# Mutating a nanobody against UPF0147 protein GF311_01130

The target is UPF0147 protein GF311_01130: MSTGKEFTEEVKEAFENVEKLLNGMMKDRSVPRNIKRVAQRAIDALHNEEESPGVIASNVIYMVDDLSQDPNIPFHVRTSVYRILSLLENIQD

The starting nanobody, numbered sequentially along its chain: QLQLVESGGGLVQAGGSMRLSCAASRNFSRYTTGWHRQAPGKQRELVAKIRSWGTGYADSVKGRFTISRDNTKNTVYLQMNSLKVEDTAVYYCAAENKYTDDYYWGQGTQVTVSS

The two are predicted to dock like this:
Amino acid sequence: MSTGKEFTEEVKEAFENVEKLLNGMMKDRSVPRNIKRVAQRAIDALHNEEESPGVIASNVIYMVDDLSQDPNIPFHVRTSVYRILSLLENIQD
Amino acid sequence: QLQLVESGGGLVQAGGSMRLSCAASRNFSRYTTGWHRQAPGKQRELVAKIRSWGTGYADSVKGRFTISRDNTKNTVYLQMNSLKVEDTAVYYCAAENKYTDDYYWGQGTQVTVSS
Repeated sequence: MSTGKEFTEEVKEAFENVEKLLNGMMKDRSVPRNIKRVAQRAIDALHNEEESPGVIASNVIYMVDDLSQDPNIPFHVRTSVYRILSLLENIQD
Repeated sequence: QLQLVESGGGLVQAGGSMRLSCAASRNFSRYTTGWHRQAPGKQRELVAKIRSWGTGYADSVKGRFTISRDNTKNTVYLQMNSLKVEDTAVYYCAAENKYTDDYYWGQGTQVTVSS
């Protein structure tokens, strides 16, 4: 069951942009499979309807930070990671 | 392939209530899911949609219809209250993900509201 609480417009916009960036990684043929697996887990976490916006943001940040630890990620993926972190850093309950 | 199967349609008197269900063949939590309707001679119109962080409704049904989703049952519901003759239409379940260009439709279920 979807939560009864409507997220703020700021949170909705941030989550929409994060989902767009993560799906961009999924579509990109240059992105290795191990990175795509992490991106998919982050998409799934973003859609966890049992959690508050702050918890969702924290979970996604944790997973995306895991991506940034790979020294071999393509430069444009690293750029997307920083953008995702920026979008989520101020989302609190 | 995501398959969508509607149920719950039929005949109901004006002022009555009806609940439509749409069962998906697999997990659909990442989709925007919802209901569209098409009356004879009219274009198909959005009725209600639901995604992880919100819902939307057509103005004509706001306050009377409620969309909900149970991801554990892969099912989306449309509770229709205070039904009007104008609500008579074929109701279609839809699921979309614009980021993956996935768009799926059910077969439709007839809702007829008699006066």

All structures and binding effects here are computed rather than measured.

## Trp53 to Val

Is mutating the binder's Trp53 to Val likely to strengthen binding?

No, it probably weakens it greatly. In CDR2, Trp53 rests against target Phe7, Lys12, Phe15, Glu16, Leu46 and His47, and hydrogen bonds to Glu16. With Val, the nanobody cannot be placed reliably, perhaps because so small a side chain cannot cover this partly hydrophobic patch.

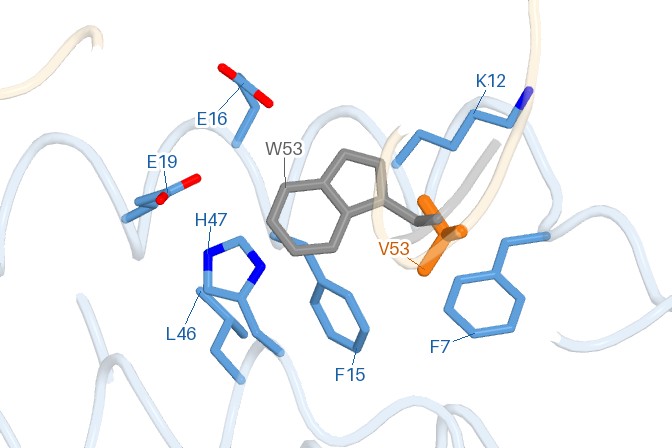
Trp53 to Val laid onto the earlier pose, with the old side chain gray, the new one orange, and target residues including Phe7, Phe15 and Leu46 blue. Here and below, any dashes link polar atoms that lie close in one sampled model; the discussion ignores those that don't recur across predictions.

## Arg30 to His, Trp53 to Gln, Tyr99 to Asn

What is the predicted consequence of these mutations?

Decline, and a steep one. They replace CDR1's contact with target His47, the broadly packed tryptophan, and a CDR3 tyrosine lying along target Glu16, Glu19, Lys20 and Asn23. No dependable binding arrangement emerges. Losing Trp53 could be enough, but this step cannot separate the effects.

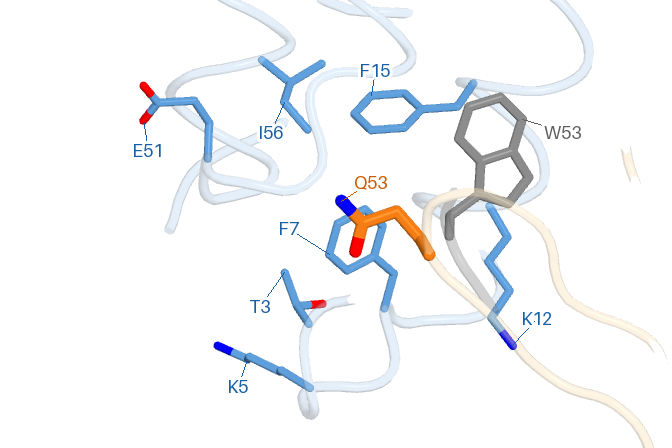
Trp53 to Gln laid onto the earlier pose, with target Phe7, Lys12 and Phe15.

## Arg30 to Thr

What is Arg30 to Thr expected to do to the strength of the complex?

Strengthen it, making this variant the incumbent, the best design so far. Both side chains lean on target His47, so the contacts do not explain the gain. Possibly the shorter threonine does the same job while giving up less freedom of movement.

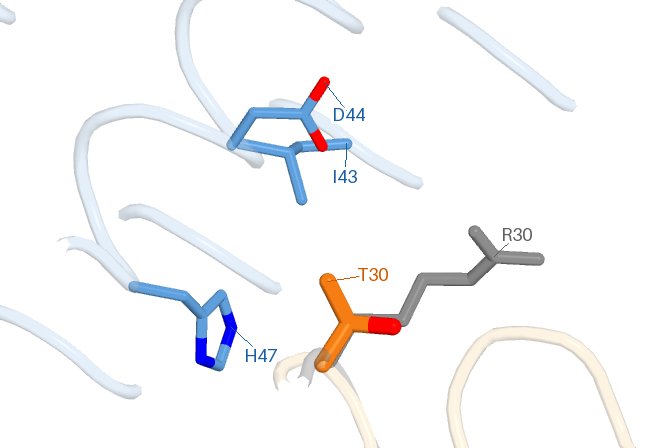
Arg30 to Thr, with target Ile43, Asp44 and His47.

## Tyr99 to Phe

By the best estimate, does Tyr99 to Phe strengthen, weaken or preserve binding?

Weakens it, by this estimate. The ring still lies against target Glu19, Lys20 and Asn23, and the backbone hydrogen bond with target Lys27 survives. Removing the hydroxyl, however, costs the hydrogen bond to target Glu16, a plausible reason for the drop.

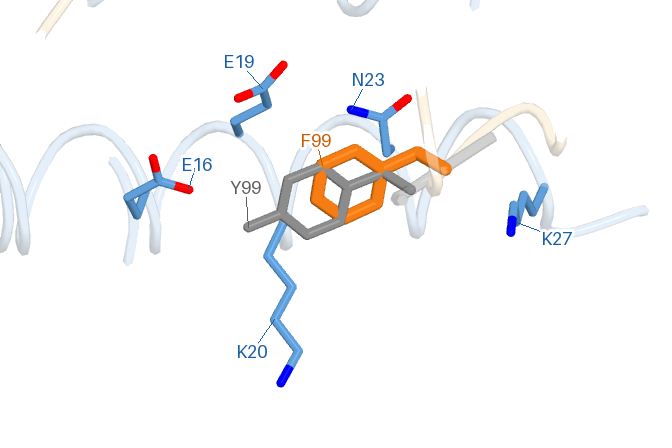
Tyr99 to Phe, with target Glu16, Glu19, Lys20 and Asn23.

## Asn97 to Leu, Lys98 to Thr, Thr100 to Ser

Are these CDR3 mutations likely to strengthen binding?

No, they probably weaken it. In the incumbent, these positions only graze the target. Leu97 makes no lasting contact, Thr98 brushes target Glu16, Glu19 and Asn23, and Ser100 brushes target Lys27. Losing a positive charge near the glutamates may matter, but such faint contacts leave the cause open.

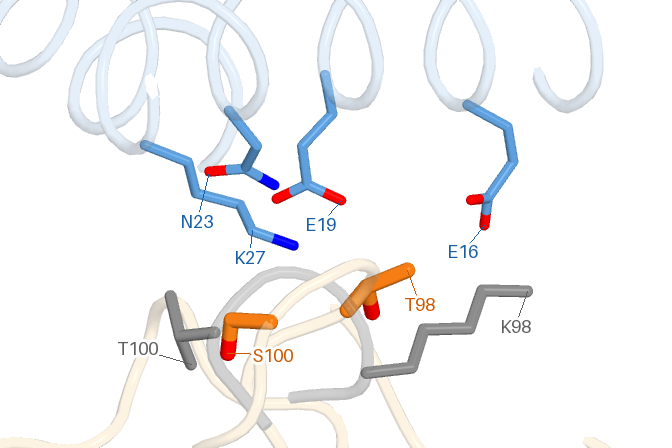
Lys98 to Thr and Thr100 to Ser, with target Glu16, Glu19, Asn23 and Lys27.

## Lys98 to Glu, Tyr99 to Arg, Thr100 to Val

Which word describes this variant's modelled effect on binding?

Decline. Glu98 hydrogen bonds to target Asn23 and, through the backbone, Lys27, while binder Asp101 gains a salt bridge to that lysine. Yet Arg99 sits against target Asn23 and Met26, giving up the tyrosine's contacts with Glu16, Glu19 and Lys20, and Val100 has no stable partner. The new polar bonds apparently fail to cover the losses.

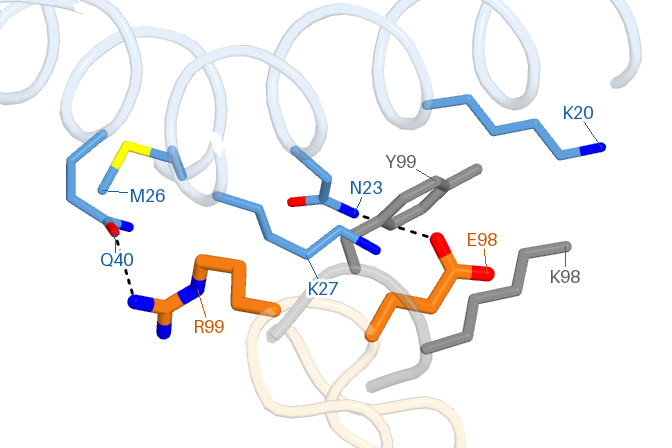
Tyr99 to Arg and Lys98 to Glu, the old binder laid onto the new pose, with target Asn23, Met26 and Lys27.

## Thr55 to Val

What does Thr55 to Val do to the computed strength of the complex?

Nothing notable, and the incumbent keeps Thr55. This CDR2 threonine hydrogen bonds to target Glu6, whereas valine merely skims target Thr3 and Gly4. Those bonds seem to contribute little, as is common where water can stand in for a partner.

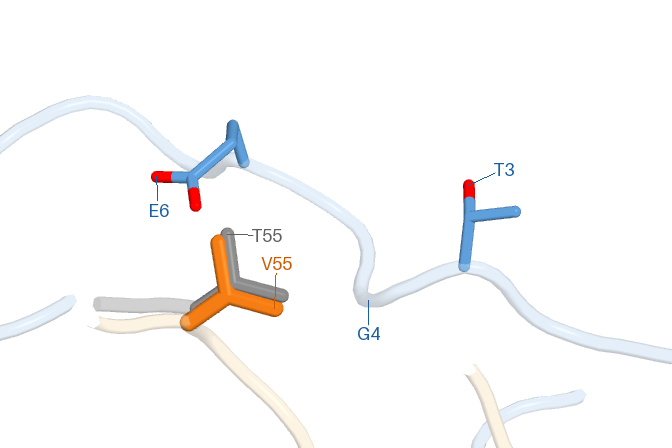
Thr55 to Val, with target Thr3, Gly4 and Glu6.

## Ser29 to Arg, Thr32 to Val, Arg51 to Lys

Should these mutations be expected to strengthen, weaken or preserve binding?

Strengthen it, by this estimate, and all enter the incumbent. Arg29 packs against target His47, replacing serine's backbone hydrogen bond. Position 32 has no persistent target contact before or after, and Lys51 keeps arginine's salt bridges to target Glu16 and Glu19. This step alone cannot assign the credit.

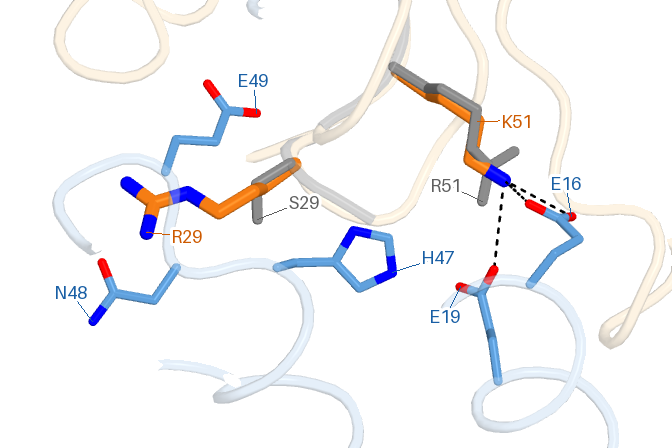
Arg51 to Lys and Ser29 to Arg, with target Glu16, Glu19 and His47.

## Thr30 to His, Ser52 to Asn, Lys98 to Asp

Is this combination likely to tighten binding?

No, it probably weakens it severely, leaving no trustworthy model of the complex. In the incumbent, Thr30 touches target His47, Ser52 hydrogen bonds to target His47 and Glu49, and Lys98 grazes target Glu16. Larger side chains might crowd the histidine, and Asp98 might repel Glu16, but neither effect is isolated.

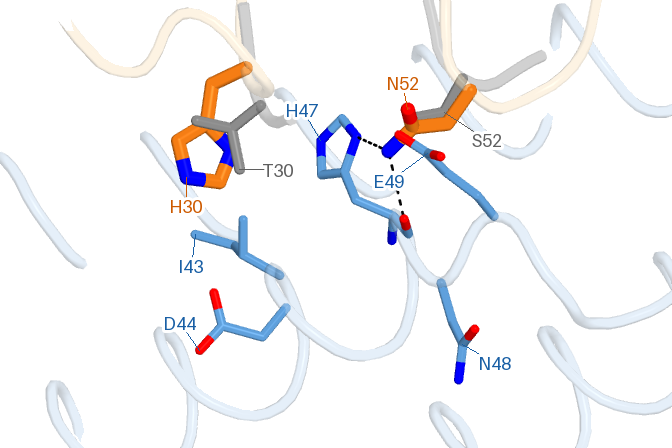
Ser52 to Asn and Thr30 to His, with target Asp44, His47 and Glu49.

## Trp53 to Tyr

What is predicted for Trp53 to Tyr?

Decline, by a wide margin. Tyrosine still meets target Phe7, Phe15 and Glu16, but loses Lys12, Leu46 and His47, and its hydrogen bond goes to Glu19 instead of Glu16. Binder Lys51 also loses its salt bridge to target Glu19, Ser52 its hydrogen bond to target Glu49, and Asp70 its contact with target Met1. The larger indole ring seems to seat the surrounding interface.

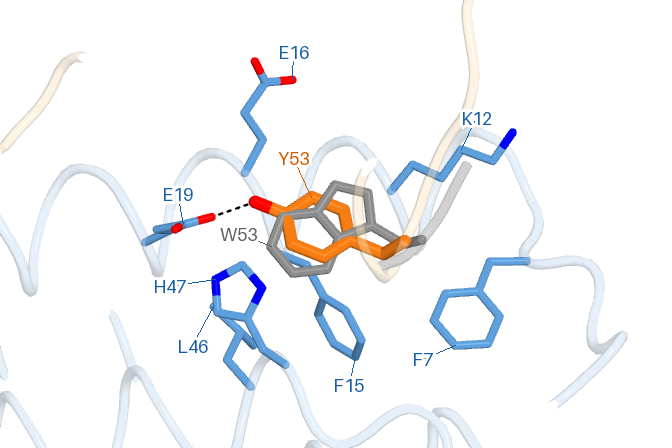
Trp53 to Tyr, with target Phe7, Phe15, Glu16 and Leu46.

## Lys51 to Arg

What does Lys51 to Arg do to the modelled complex?

Weakens it. Either residue forms salt bridges with target Glu16 and Glu19, so the contacts offer no explanation. This reversal does isolate position 51, suggesting that lysine contributes to the earlier combined gain.

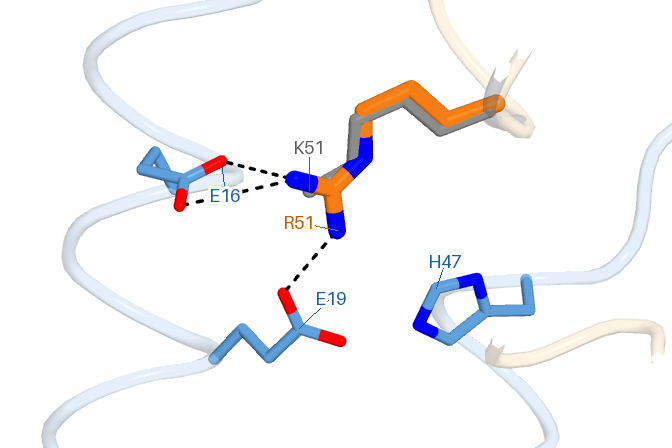
Lys51 to Arg, with target Glu16, Glu19 and His47.

## Thr30 to Gln, Trp53 to Asp, Thr55 to Tyr

What is the best estimate here: stronger, weaker or unchanged binding?

Much weaker, by this estimate, with no convincing placement on the target. Asp53 would put a small, negative side chain by target Phe15 and Glu16, probably a poor match for both. Gln30 and Tyr55 also add bulk where threonines meet target His47 and skim Thr3 and Gly4, so the blame may be shared.

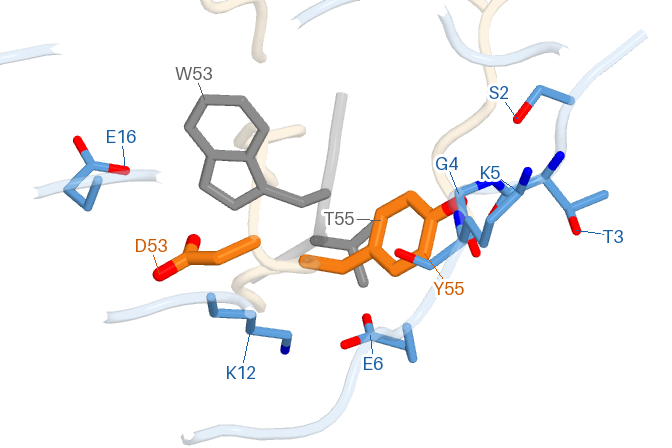
Trp53 to Asp and Thr55 to Tyr laid onto the earlier pose, with target Thr3, Gly4, Lys12 and Glu16.

## Thr30 to Gly

Is Thr30 to Gly likely to strengthen binding?

No, it is probably neutral, and Thr30 stays. Threonine rests on target His47, while glycine only brushes that residue and target Glu19. The side chain appears dispensable, so its earlier benefit may come mostly from removing arginine.

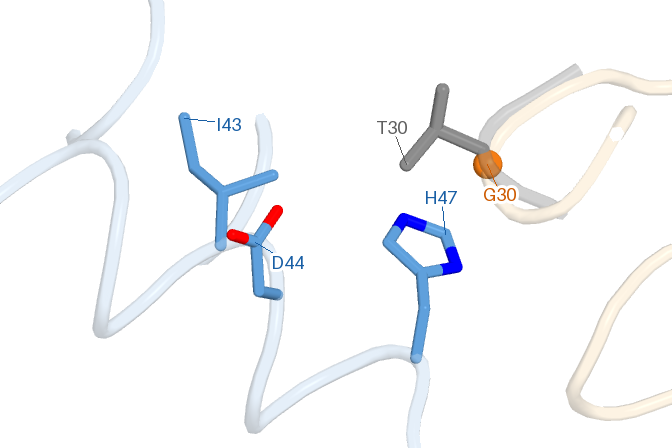
Thr30 to Gly, with target Ile43, Asp44 and His47.

## Lys51 to Asn, Ser52 to Thr, Tyr99 to Ser

Which word sums up the expected change in binding?

Decline. Neutral Asn51 loses the salt bridges to target Glu16 and Glu19, Thr52 holds target His47 but releases Glu49, and Ser99 trades ring packing for a hydrogen bond to target Asn23. Binder Arg29 and Trp53 gain contacts, but the links from Trp53, Arg69 and Asp70 to target Glu16, Glu49 and Met1 lose a hydrogen bond, a salt bridge and packing, respectively. No mutation can be singled out from this step.

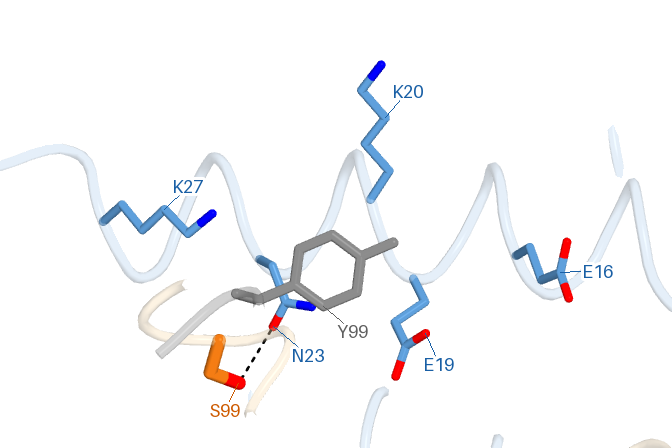
Tyr99 to Ser, with target Glu19, Lys20 and Asn23.

## Tyr99 to Ser

What does Tyr99 to Ser alone do to the predicted strength of the complex?

Strengthens it, and Ser99 joins the incumbent. Where tyrosine lies on target Glu19, Lys20 and Asn23, serine hydrogen bonds to Asn23 and touches Met26. Binder Thr30 now reaches target Ile43, and binder Asp101 gains packing and a salt bridge with target Lys27. A smaller residue may let the nanobody settle differently. The previous decline therefore points to Asn51, Thr52 or both.

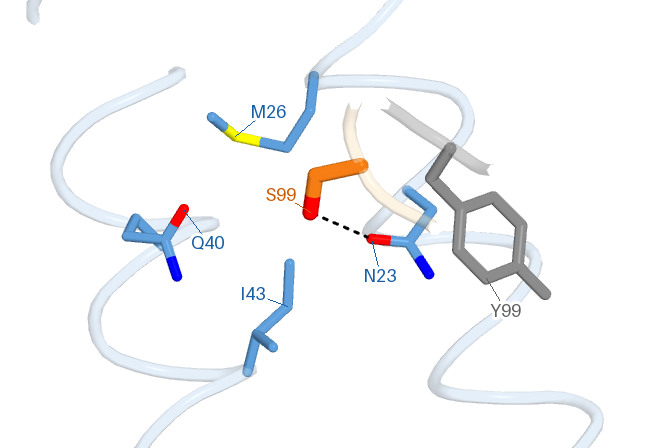
Tyr99 to Ser, the old binder laid onto the new pose, with target Asn23, Met26 and Ile43.

## Trp53 to Arg

Is Trp53 to Arg estimated to strengthen, weaken or preserve binding?

Weaken it sharply, by this estimate, and the nanobody's position becomes uncertain. Arginine is long and can donate hydrogen bonds, but its flexible, charged side chain presumably cannot replace a broad ring against target Phe7, Phe15 and Leu46.

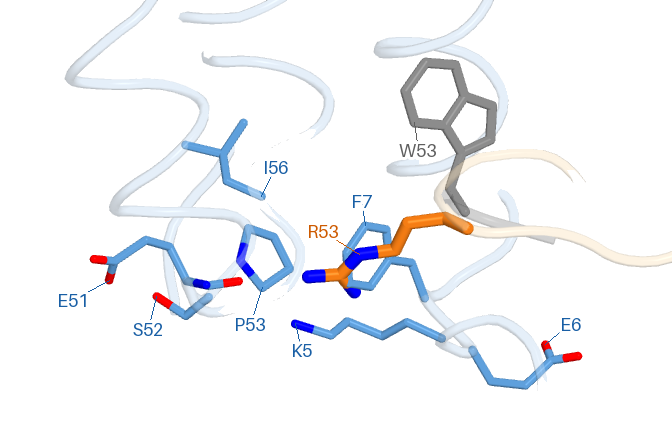
Trp53 to Arg laid onto the earlier pose, with target Lys5, Glu6 and Phe7.

## Thr30 to Arg, Ile50 to Lys, Ser99 to Leu

Are these mutations likely to strengthen binding?

No, they probably weaken it greatly. Arg30 gains a salt bridge to target Asp44, and Leu99 lies against target Asn23, Met26 and Lys27, though without serine's hydrogen bond. Lys50 abandons isoleucine's packing against target Thr3 and Gly4. Binder Ser68 also loses target Thr3, Arg69 its backbone bond to target Ser2, and Asp101 its packing against target Lys27. Releasing the target's N-terminal loop may be costly, but the mutations are not separated.

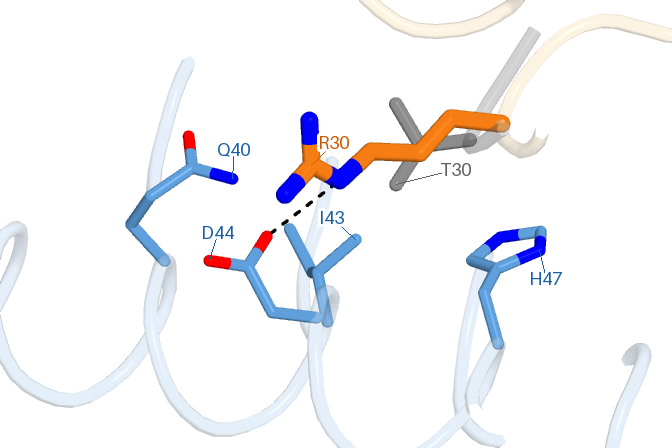
Thr30 to Arg, with target Ile43, Asp44 and His47.

## The resulting design

The best design carries Ser29 to Arg, Arg30 to Thr, Thr32 to Val, Arg51 to Lys and Tyr99 to Ser. It is predicted to bind far better than the start, with a confidently modelled interface.

Its sequence is: QLQLVESGGGLVQAGGSMRLSCAASRNFRTYVTGWHRQAPGKQRELVAKIKSWGTGYADSVKGRFTISRDNTKNTVYLQMNSLKVEDTAVYYCAAENKSTDDYYWGQGTQVTVSS

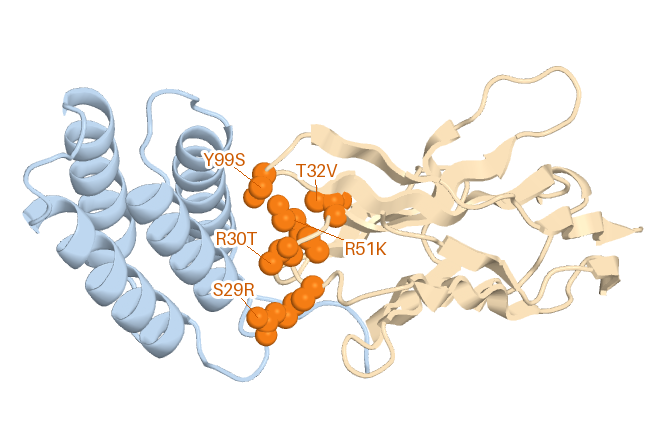
The whole final complex, target pale blue and binder pale orange, with side chains that differ from the start as orange spheres.

## What does this target want from a binder?

Above all, the predictions favor tryptophan at binder position 53, covering the patch around target Phe7, Phe15 and Leu46 while hydrogen bonding to Glu16. Beside it, they prefer Lys51 to arginine for pairing with target Glu16 and Glu19. Small, polar Ser52 appears to suit target His47 and Glu49, although it is never mutated alone.

At the edges, they favor a small residue at binder position 30 and serine at 99, facing target Asn23 and Met26, with binder Asp101 reaching target Lys27. Binder Ile50 and framework residues 68 to 71 hold the target's N-terminal loop and Glu49, and look worth preserving.

The predictions argue against replacing Trp53, even with tyrosine, and against arginine at 30 or phenylalanine at 99. They also caution against judging a mutation by a new salt bridge when established contacts disappear alongside it.